Designing a minibinder against TsaE

The target is tRNA threonylcarbamoyladenosine biosynthesis protein TsaE from Muribaculaceae.

Target sequence: MNISISNIEDLPRAAAEFVAAMGDNRHFAFHAPMGAGKTTFISALCAALGSEDEASSPTFSIVNEYAVAPDAVAPGGSDKIYHFDFYRVETVEELLDMGLDDYWDSGSVCLMEWPENALGFLPDDTVDVRIEVLPDDSRMLTV

Starting binder sequence: MPRGRYTPEERRRLRRRIVRNIERILREAHKPGPDIEYLLELIAIVLELLAQEEDPDYARRARRYMVRYIRIIERLAAQ

Predicted complex (target, then binder):
């Protein structure tokens, strides 16, 4: 599946298309070069999921928790979104100490930047999302 | 027999061995044509070390990753 993003004003439409296509998937790993717009898309995605919080990369905290507005929580869904940034993760010990399985088992949407630094620790059902910068400076999300 | 009698140094050494063997698993698993029997041996080593781990939450978390790695190995062997 491909989702085009023409410019920053197209983000809400692209995020809505992503949400419509999620199905039962809750764990998403975003692969993109620095500056490709991972955090910007994740922010739009959180808003499309009903988050009241302003999303920003949790590079130093590794994980941020965002609240989903009570009237936006789907039946049987979670009132939280977890946003991970593994950029500064250097060791297996850090990953083991985080208790990542509590997040994976929460039923919450988990959005992950720099998944390369947590290889072997992500859930088996992780969906890989690639963001490519095209020659015309638009983006293409590939799932 | 009661558990939880390791000194702080012994606990650090146990954890270091656990981590080292997980790193070996990850390194081997990323090779083209990984050695399946070697991976299973490393997982068995980690599980044995985890049986000695005093912190049940740490042991539960690490054991869960070992189960996932076994499932990955089963998929590789079925190809």

Every structure and binding outcome here comes from computation rather than experiment.

Q: The starting binder has no reliable placement on the target. What does changing its histidine 30 to tyrosine, in helix 1, do?

A: The substitution is predicted to improve binding and is kept. Tyr30 rests against target Leu119 and Gly120 and hydrogen bonds to the Gly120 backbone. The longer aromatic side chain probably anchors the binder at this loop, where glycine leaves the backbone accessible.

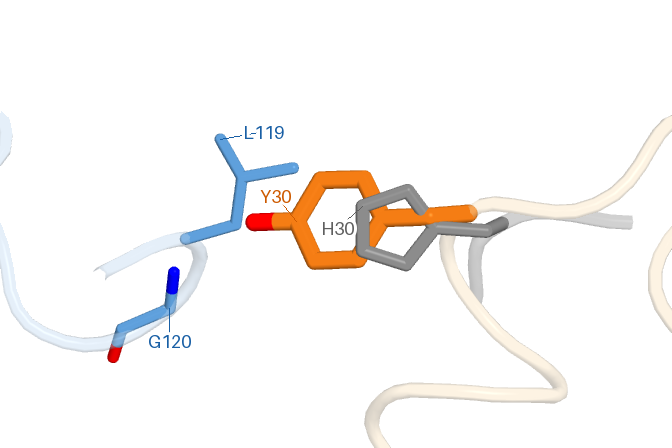
Binder histidine 30 to tyrosine, with the old side chain gray, the new one orange, and target Leu119 and Gly120 blue. Each close-up shows one of several predicted models, with close polar atoms joined by dashes; the description keeps to bonds found in a majority of the models.

Q: What about isoleucine 22 to serine, glutamate 53 to serine and tyrosine 65 to phenylalanine in the binder? Ile22 touches target Val92 and Leu96, Glu53 has no steady partner, and Tyr65, in helix 3, meets target Leu96 and Phe121.

A: Against the best design so far, this step is predicted to impair binding greatly and is dropped. The binder's placement becomes uncertain, perhaps because small, polar serine cannot cover the hydrophobic patch.

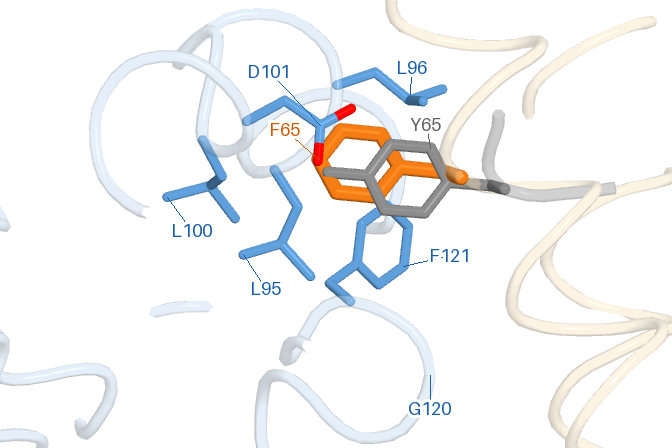
Binder tyrosine 65 to phenylalanine, near target Leu96 and Phe121.

Q: Suppose binder tyrosine 65 to phenylalanine comes instead with isoleucine 22 to glutamine, over target Val92, Leu96 and Phe121?

A: The pair is predicted to impair binding severely and is discarded. No convincing complex forms. Burying glutamine's amide may be costly, though neither substitution is tested alone.

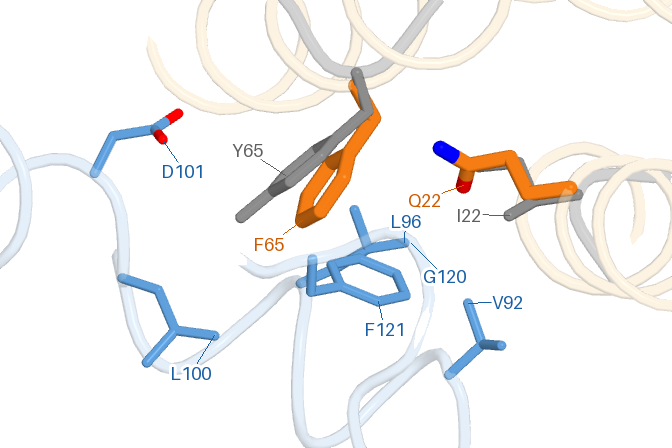
Binder tyrosine 65 to phenylalanine and isoleucine 22 to glutamine, overlaid on the earlier pose by target Val92, Leu96 and Phe121.

Q: Binder Glu23 touches target Val92, while binder Arg68 forms a salt bridge with target Asp101, touches Asp124 and hydrogen bonds to the Phe121 and Leu122 backbones. How do glutamate 23 to tryptophan and arginine 68 to lysine fare?

A: They are predicted to impair binding and are not kept. The docking is unreliable. Lysine retains the charge but probably cannot reproduce arginine's spread of hydrogen bonds.

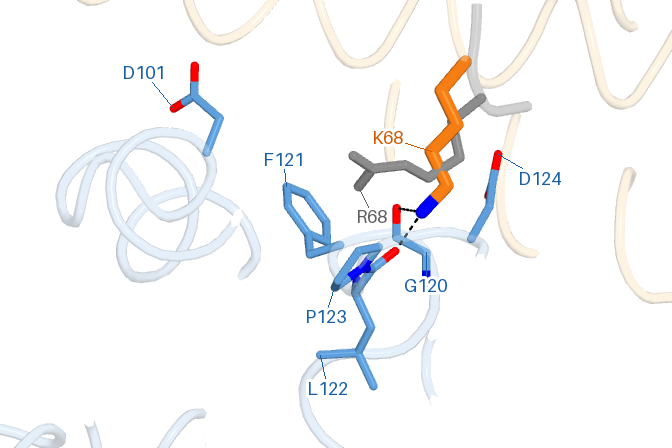
Binder arginine 68 to lysine, near target Asp101, Phe121 and Leu122.

Q: What follows from binder arginine 64 to histidine, tyrosine 65 to tryptophan and tyrosine 69 to leucine? Arg64 pairs with target Asp101 and Asp105, Tyr65 covers target Leu96 and Phe121, and Tyr69 touches and hydrogen bonds to target Gly120.

A: This step is predicted to impair binding sharply and is rejected. No dependable pose remains; lost charge pairing or crowding by tryptophan could be responsible.

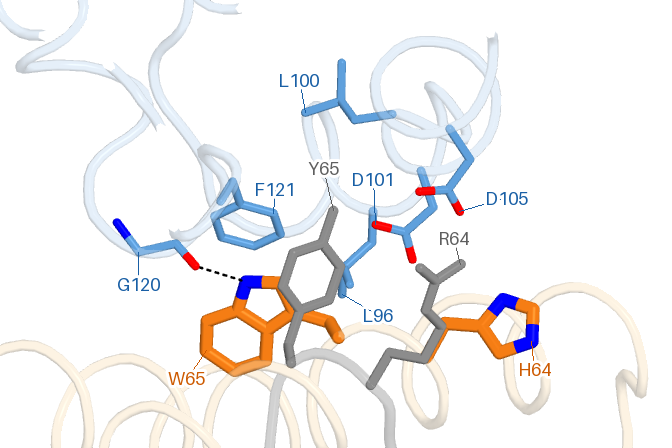
Binder tyrosine 65 to tryptophan and arginine 64 to histidine, near target Leu96, Asp101 and Asp105.

Q: Binder Ile22 and Glu23 both contact target Val92. What happens with isoleucine 22 to leucine and glutamate 23 to glutamine?

A: Although conservative, they are predicted to impair binding greatly and are dropped. The placement is uncertain, suggesting that side-chain shape or charge matters here.

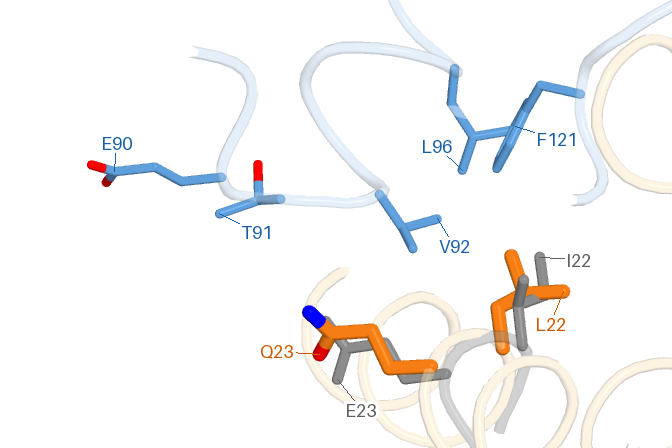
Binder isoleucine 22 to leucine and glutamate 23 to glutamine, near target Val92 and Leu96.

Q: What does binder tyrosine 69 to threonine do alone, replacing a ring that lies against target Gly120?

A: It is predicted to impair binding severely, so tyrosine stays. The binder finds no settled position. Short, branched threonine probably cannot reach the target loop, and it suits helices poorly.

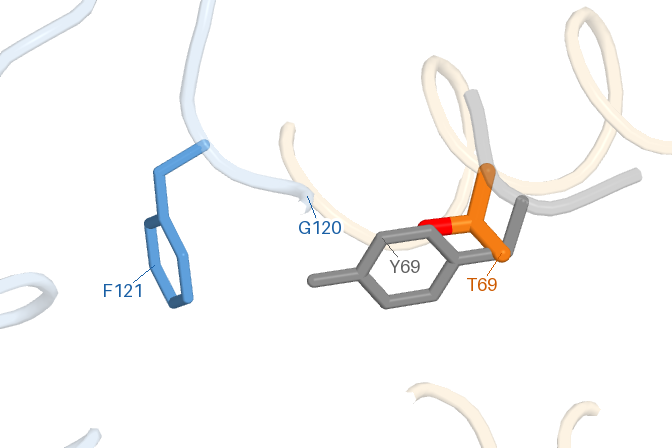
Binder tyrosine 69 to threonine, near target Gly120 and Phe121.

Q: How about binder isoleucine 22 to phenylalanine, isoleucine 43 to valine and tyrosine 69 to methionine? Ile22 meets target Val92 and Leu96, Tyr69 meets target Gly120, and Ile43, in helix 2, lacks a steady target contact.

A: Together they are predicted to impair binding greatly and are discarded. No trustworthy complex emerges, possibly because phenylalanine overfills isoleucine's space.

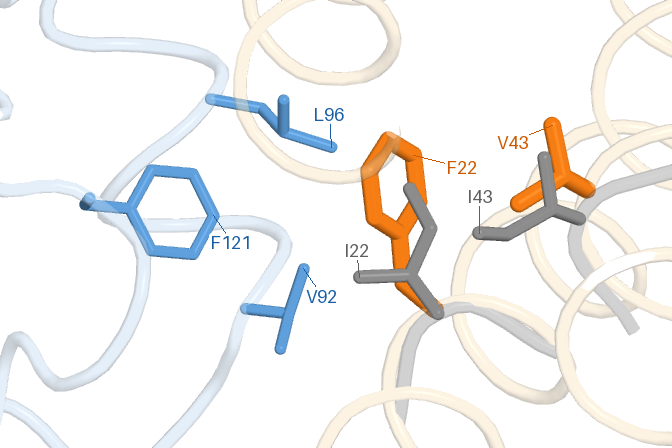
Binder isoleucine 22 to phenylalanine and isoleucine 43 to valine, with target Val92, Leu96 and Phe121.

Q: Binder Val19 touches target Val92 and Glu93. What if valine 19 to tyrosine joins glutamate 23 to tyrosine, beside target Val92, and tyrosine 69 to serine, beside target Gly120?

A: The set is predicted to impair binding sharply and is left behind. The pose becomes doubtful. The new rings may crowd the target helix, while serine may be too short.

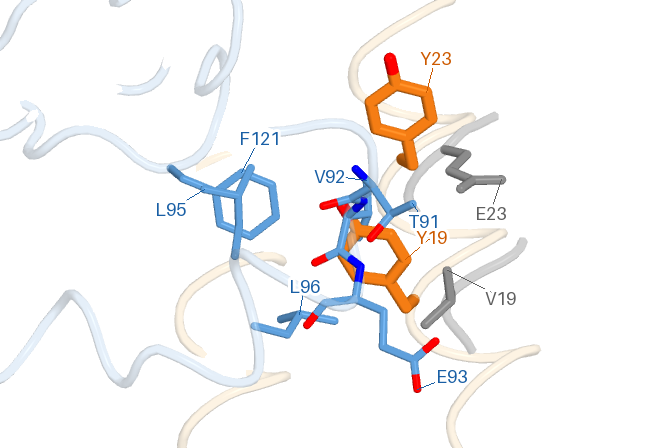
Binder valine 19 to tyrosine and glutamate 23 to tyrosine, overlaid on the earlier pose by target Val92 and Glu93.

Q: Binder Glu23 leans on target Val92, and binder Leu26 grazes target Val92 and Leu119 through Phe121. What comes of glutamate 23 to aspartate with leucine 26 to phenylalanine?

A: This is predicted to impair binding severely and is dropped. No clear docking survives, perhaps owing to aspartate's shorter reach or phenylalanine's bulk.

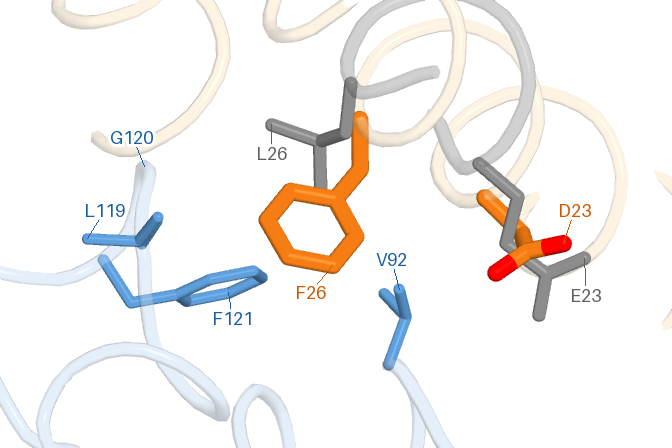
Binder leucine 26 to phenylalanine and glutamate 23 to aspartate, near target Val92 and Phe121.

Q: What about binder alanine 29 to leucine, tyrosine 30 to histidine and tyrosine 69 to phenylalanine? Ala29 has no steady target partner, while both tyrosines hydrogen bond to target Gly120.

A: The step is predicted to impair binding and is not kept. Placement is again unreliable, plausibly because restoring His30 undoes the first step's gain.

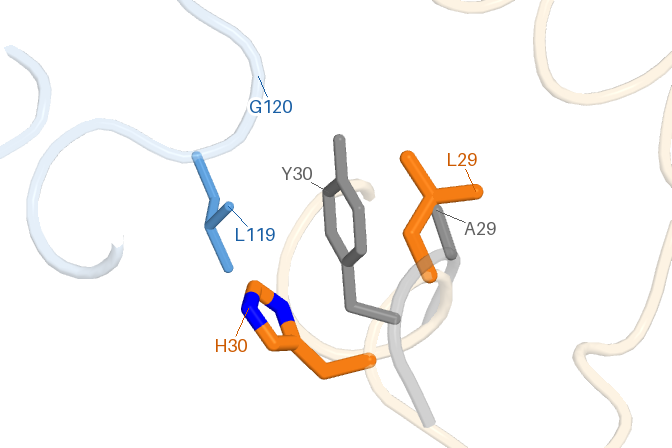
Binder tyrosine 30 to histidine and alanine 29 to leucine, overlaid on the earlier pose by target Leu119 and Gly120.

Q: Arginines in binder helix 3 form salt bridges with target Asp101, Asp105 and Asp124. How do arginine 64 to leucine, arginine 68 to proline and arginine 71 to valine fare?

A: They are predicted to impair binding greatly and are rejected. No credible pose remains, likely because the aspartates lose their partners and proline disrupts the helix.

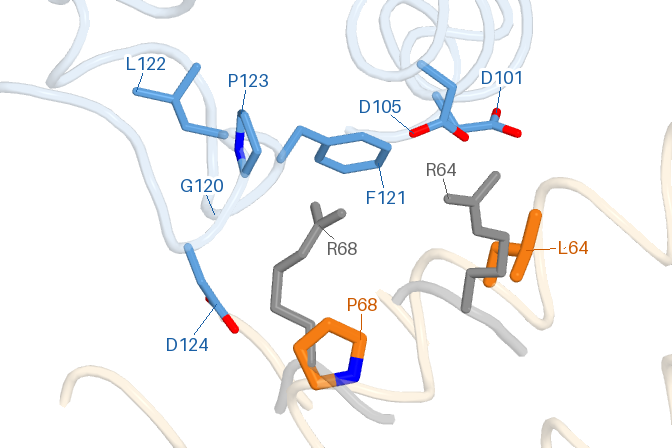
Binder arginine 68 to proline and arginine 64 to leucine, near target Asp101, Asp105 and Asp124.

Q: Binder Arg15 has no lasting target contact, and binder Tyr58 only brushes target Leu96 and Asp97. What do arginine 15 to lysine and tyrosine 58 to leucine do?

A: They are predicted to improve binding, giving a new best design so far. Lys15 forms salt bridges with target Glu93 and Asp97, and Leu58 settles against target Leu96. Binder Leu26 now meets target Phe121, while binder Arg68 loses its bond to target Leu122. Charge pairing and closer hydrophobic fit may both contribute.

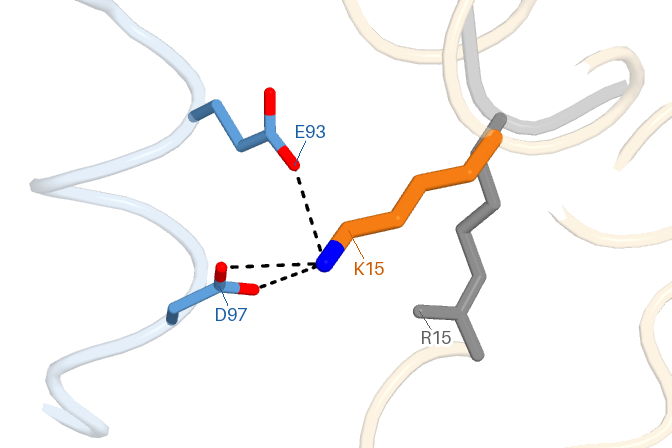
Binder arginine 15 to lysine, near target Glu93 and Asp97.

Q: What happens with binder valine 19 to histidine, at target Val92 and Glu93, plus arginine 64 to lysine, at target Asp101 and Asp105?

A: The pair is predicted to impair binding sharply and is discarded. His19 touches target Glu93 but not Val92, Lys64 touches target Asp101 without any salt bridge, and binder Lys15 loses its bridges too. Weakened charge pairing on both helices probably contributes.

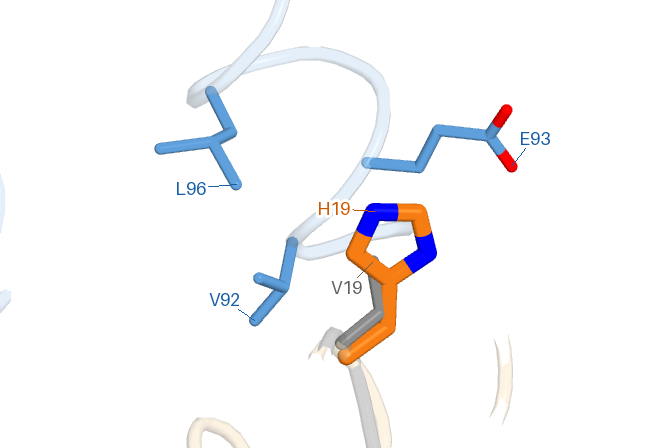
Binder valine 19 to histidine, near target Val92, Glu93 and Leu96.

Q: Binder Tyr65 contacts target Leu96, Asp101 and Phe121, binder Tyr69 bonds to target Gly120, and binder Val67 has no steady partner. What follows from tyrosine 65 to phenylalanine, valine 67 to alanine and tyrosine 69 to methionine?

A: This step is predicted to improve binding, and all three carry forward. Phe65 lies against target Gly120 and Phe121, and Met69 touches that glycine without a hydrogen bond. Binder Arg61 gains target Leu96 and the Asp97 backbone, binder Arg68 regains target Leu122, and binder Leu26 loses target Phe121. Helix 3 may sit better with these nonpolar side chains. Phe65 and Met69 previously appear only alongside Ile22 replacements, which points toward position 22 in those setbacks, though the background also differs.

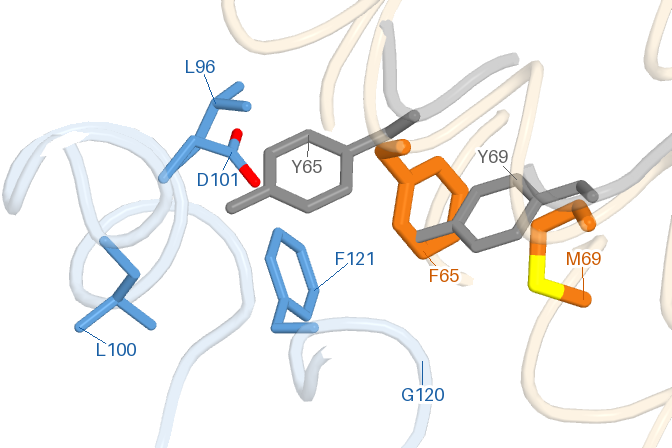
Binder tyrosine 65 to phenylalanine and tyrosine 69 to methionine, near target Gly120 and Phe121.

Q: Neither binder Glu54 nor Met66 steadily touches the target. What about glutamate 54 to aspartate and methionine 66 to alanine?

A: They are predicted to improve binding and are kept. Neither new residue gains a target partner, so contacts do not explain the result.

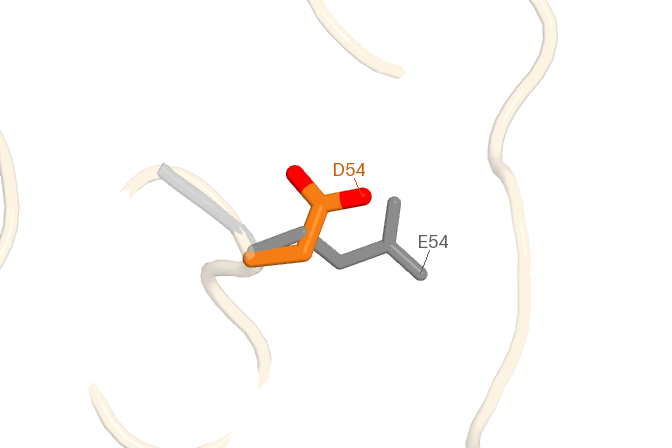
Binder glutamate 54 to aspartate, with no target residue close enough to draw.

Q: Binder Val19 meets target Val92 and Glu93, and binder Arg61 meets target Leu96, Gly99 and the Asp97 backbone. How do valine 19 to tryptophan and arginine 61 to valine fare?

A: They are predicted to impair binding severely and are dropped. The placement turns uncertain; tryptophan may be too bulky, and valine's side chain cannot hydrogen bond.

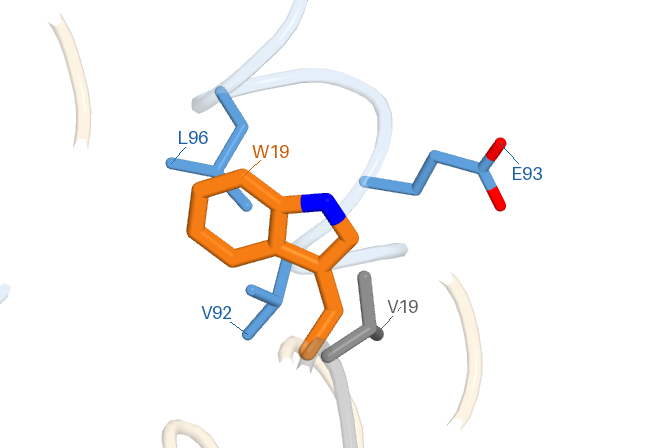
Binder valine 19 to tryptophan, overlaid on the earlier pose by target Val92, Glu93 and Leu96.

Q: Binder Arg3 and Leu40 lack steady target contacts. What comes of arginine 3 to proline and leucine 40 to arginine?

A: Predicted binding is essentially unchanged, and the best design so far stands. Neither replacement engages the target, which probably explains this.

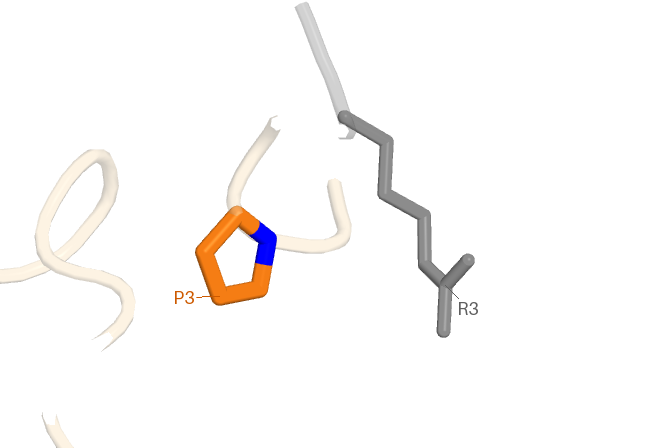
Binder arginine 3 to proline, with the old binder overlaid on the new pose and no target residue nearby.

The best design overall carries Lys15, Tyr30, Asp54, Leu58, Phe65, Ala66, Ala67 and Met69. It has a confidently modelled interface and is predicted to bind far better than the start.

Final binder sequence: MPRGRYTPEERRRLKRRIVRNIERILREAYKPGPDIEYLLELIAIVLELLAQEDDPDLARRARRFAARMIRIIERLAAQ

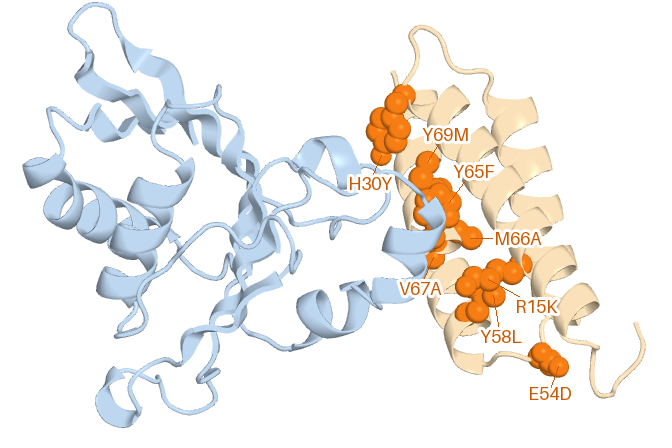
The final complex, with the target pale blue, the binder pale orange, and side chains that differ from the start as orange spheres.

The predictions favor a binder whose helices 1 and 3 cover a hydrophobic patch and pair with the acids around it. Binder Val19, Ile22 and Glu23 fit against target Val92, binder Leu58 against target Leu96, and binder Phe65 against target Phe121. Binder Tyr30, the only individually isolated gain, holds the target's Gly120 backbone. Long, positive side chains suit the rim: binder Lys15 faces target Glu93 and Asp97, binder Arg61 reaches the target's Asp97 backbone, and binder Arg64, Arg68 and Arg71 pair with target Asp101, Asp105 and Asp124.

At binder position 69, the predictions disfavor threonine but accept methionine, although it is not among the final steady contacts. They also argue against replacing binder Ile22 or Glu23, placing rings at position 19, or exchanging the interface arginines, even for lysine, though these last warnings all rest on combined substitutions.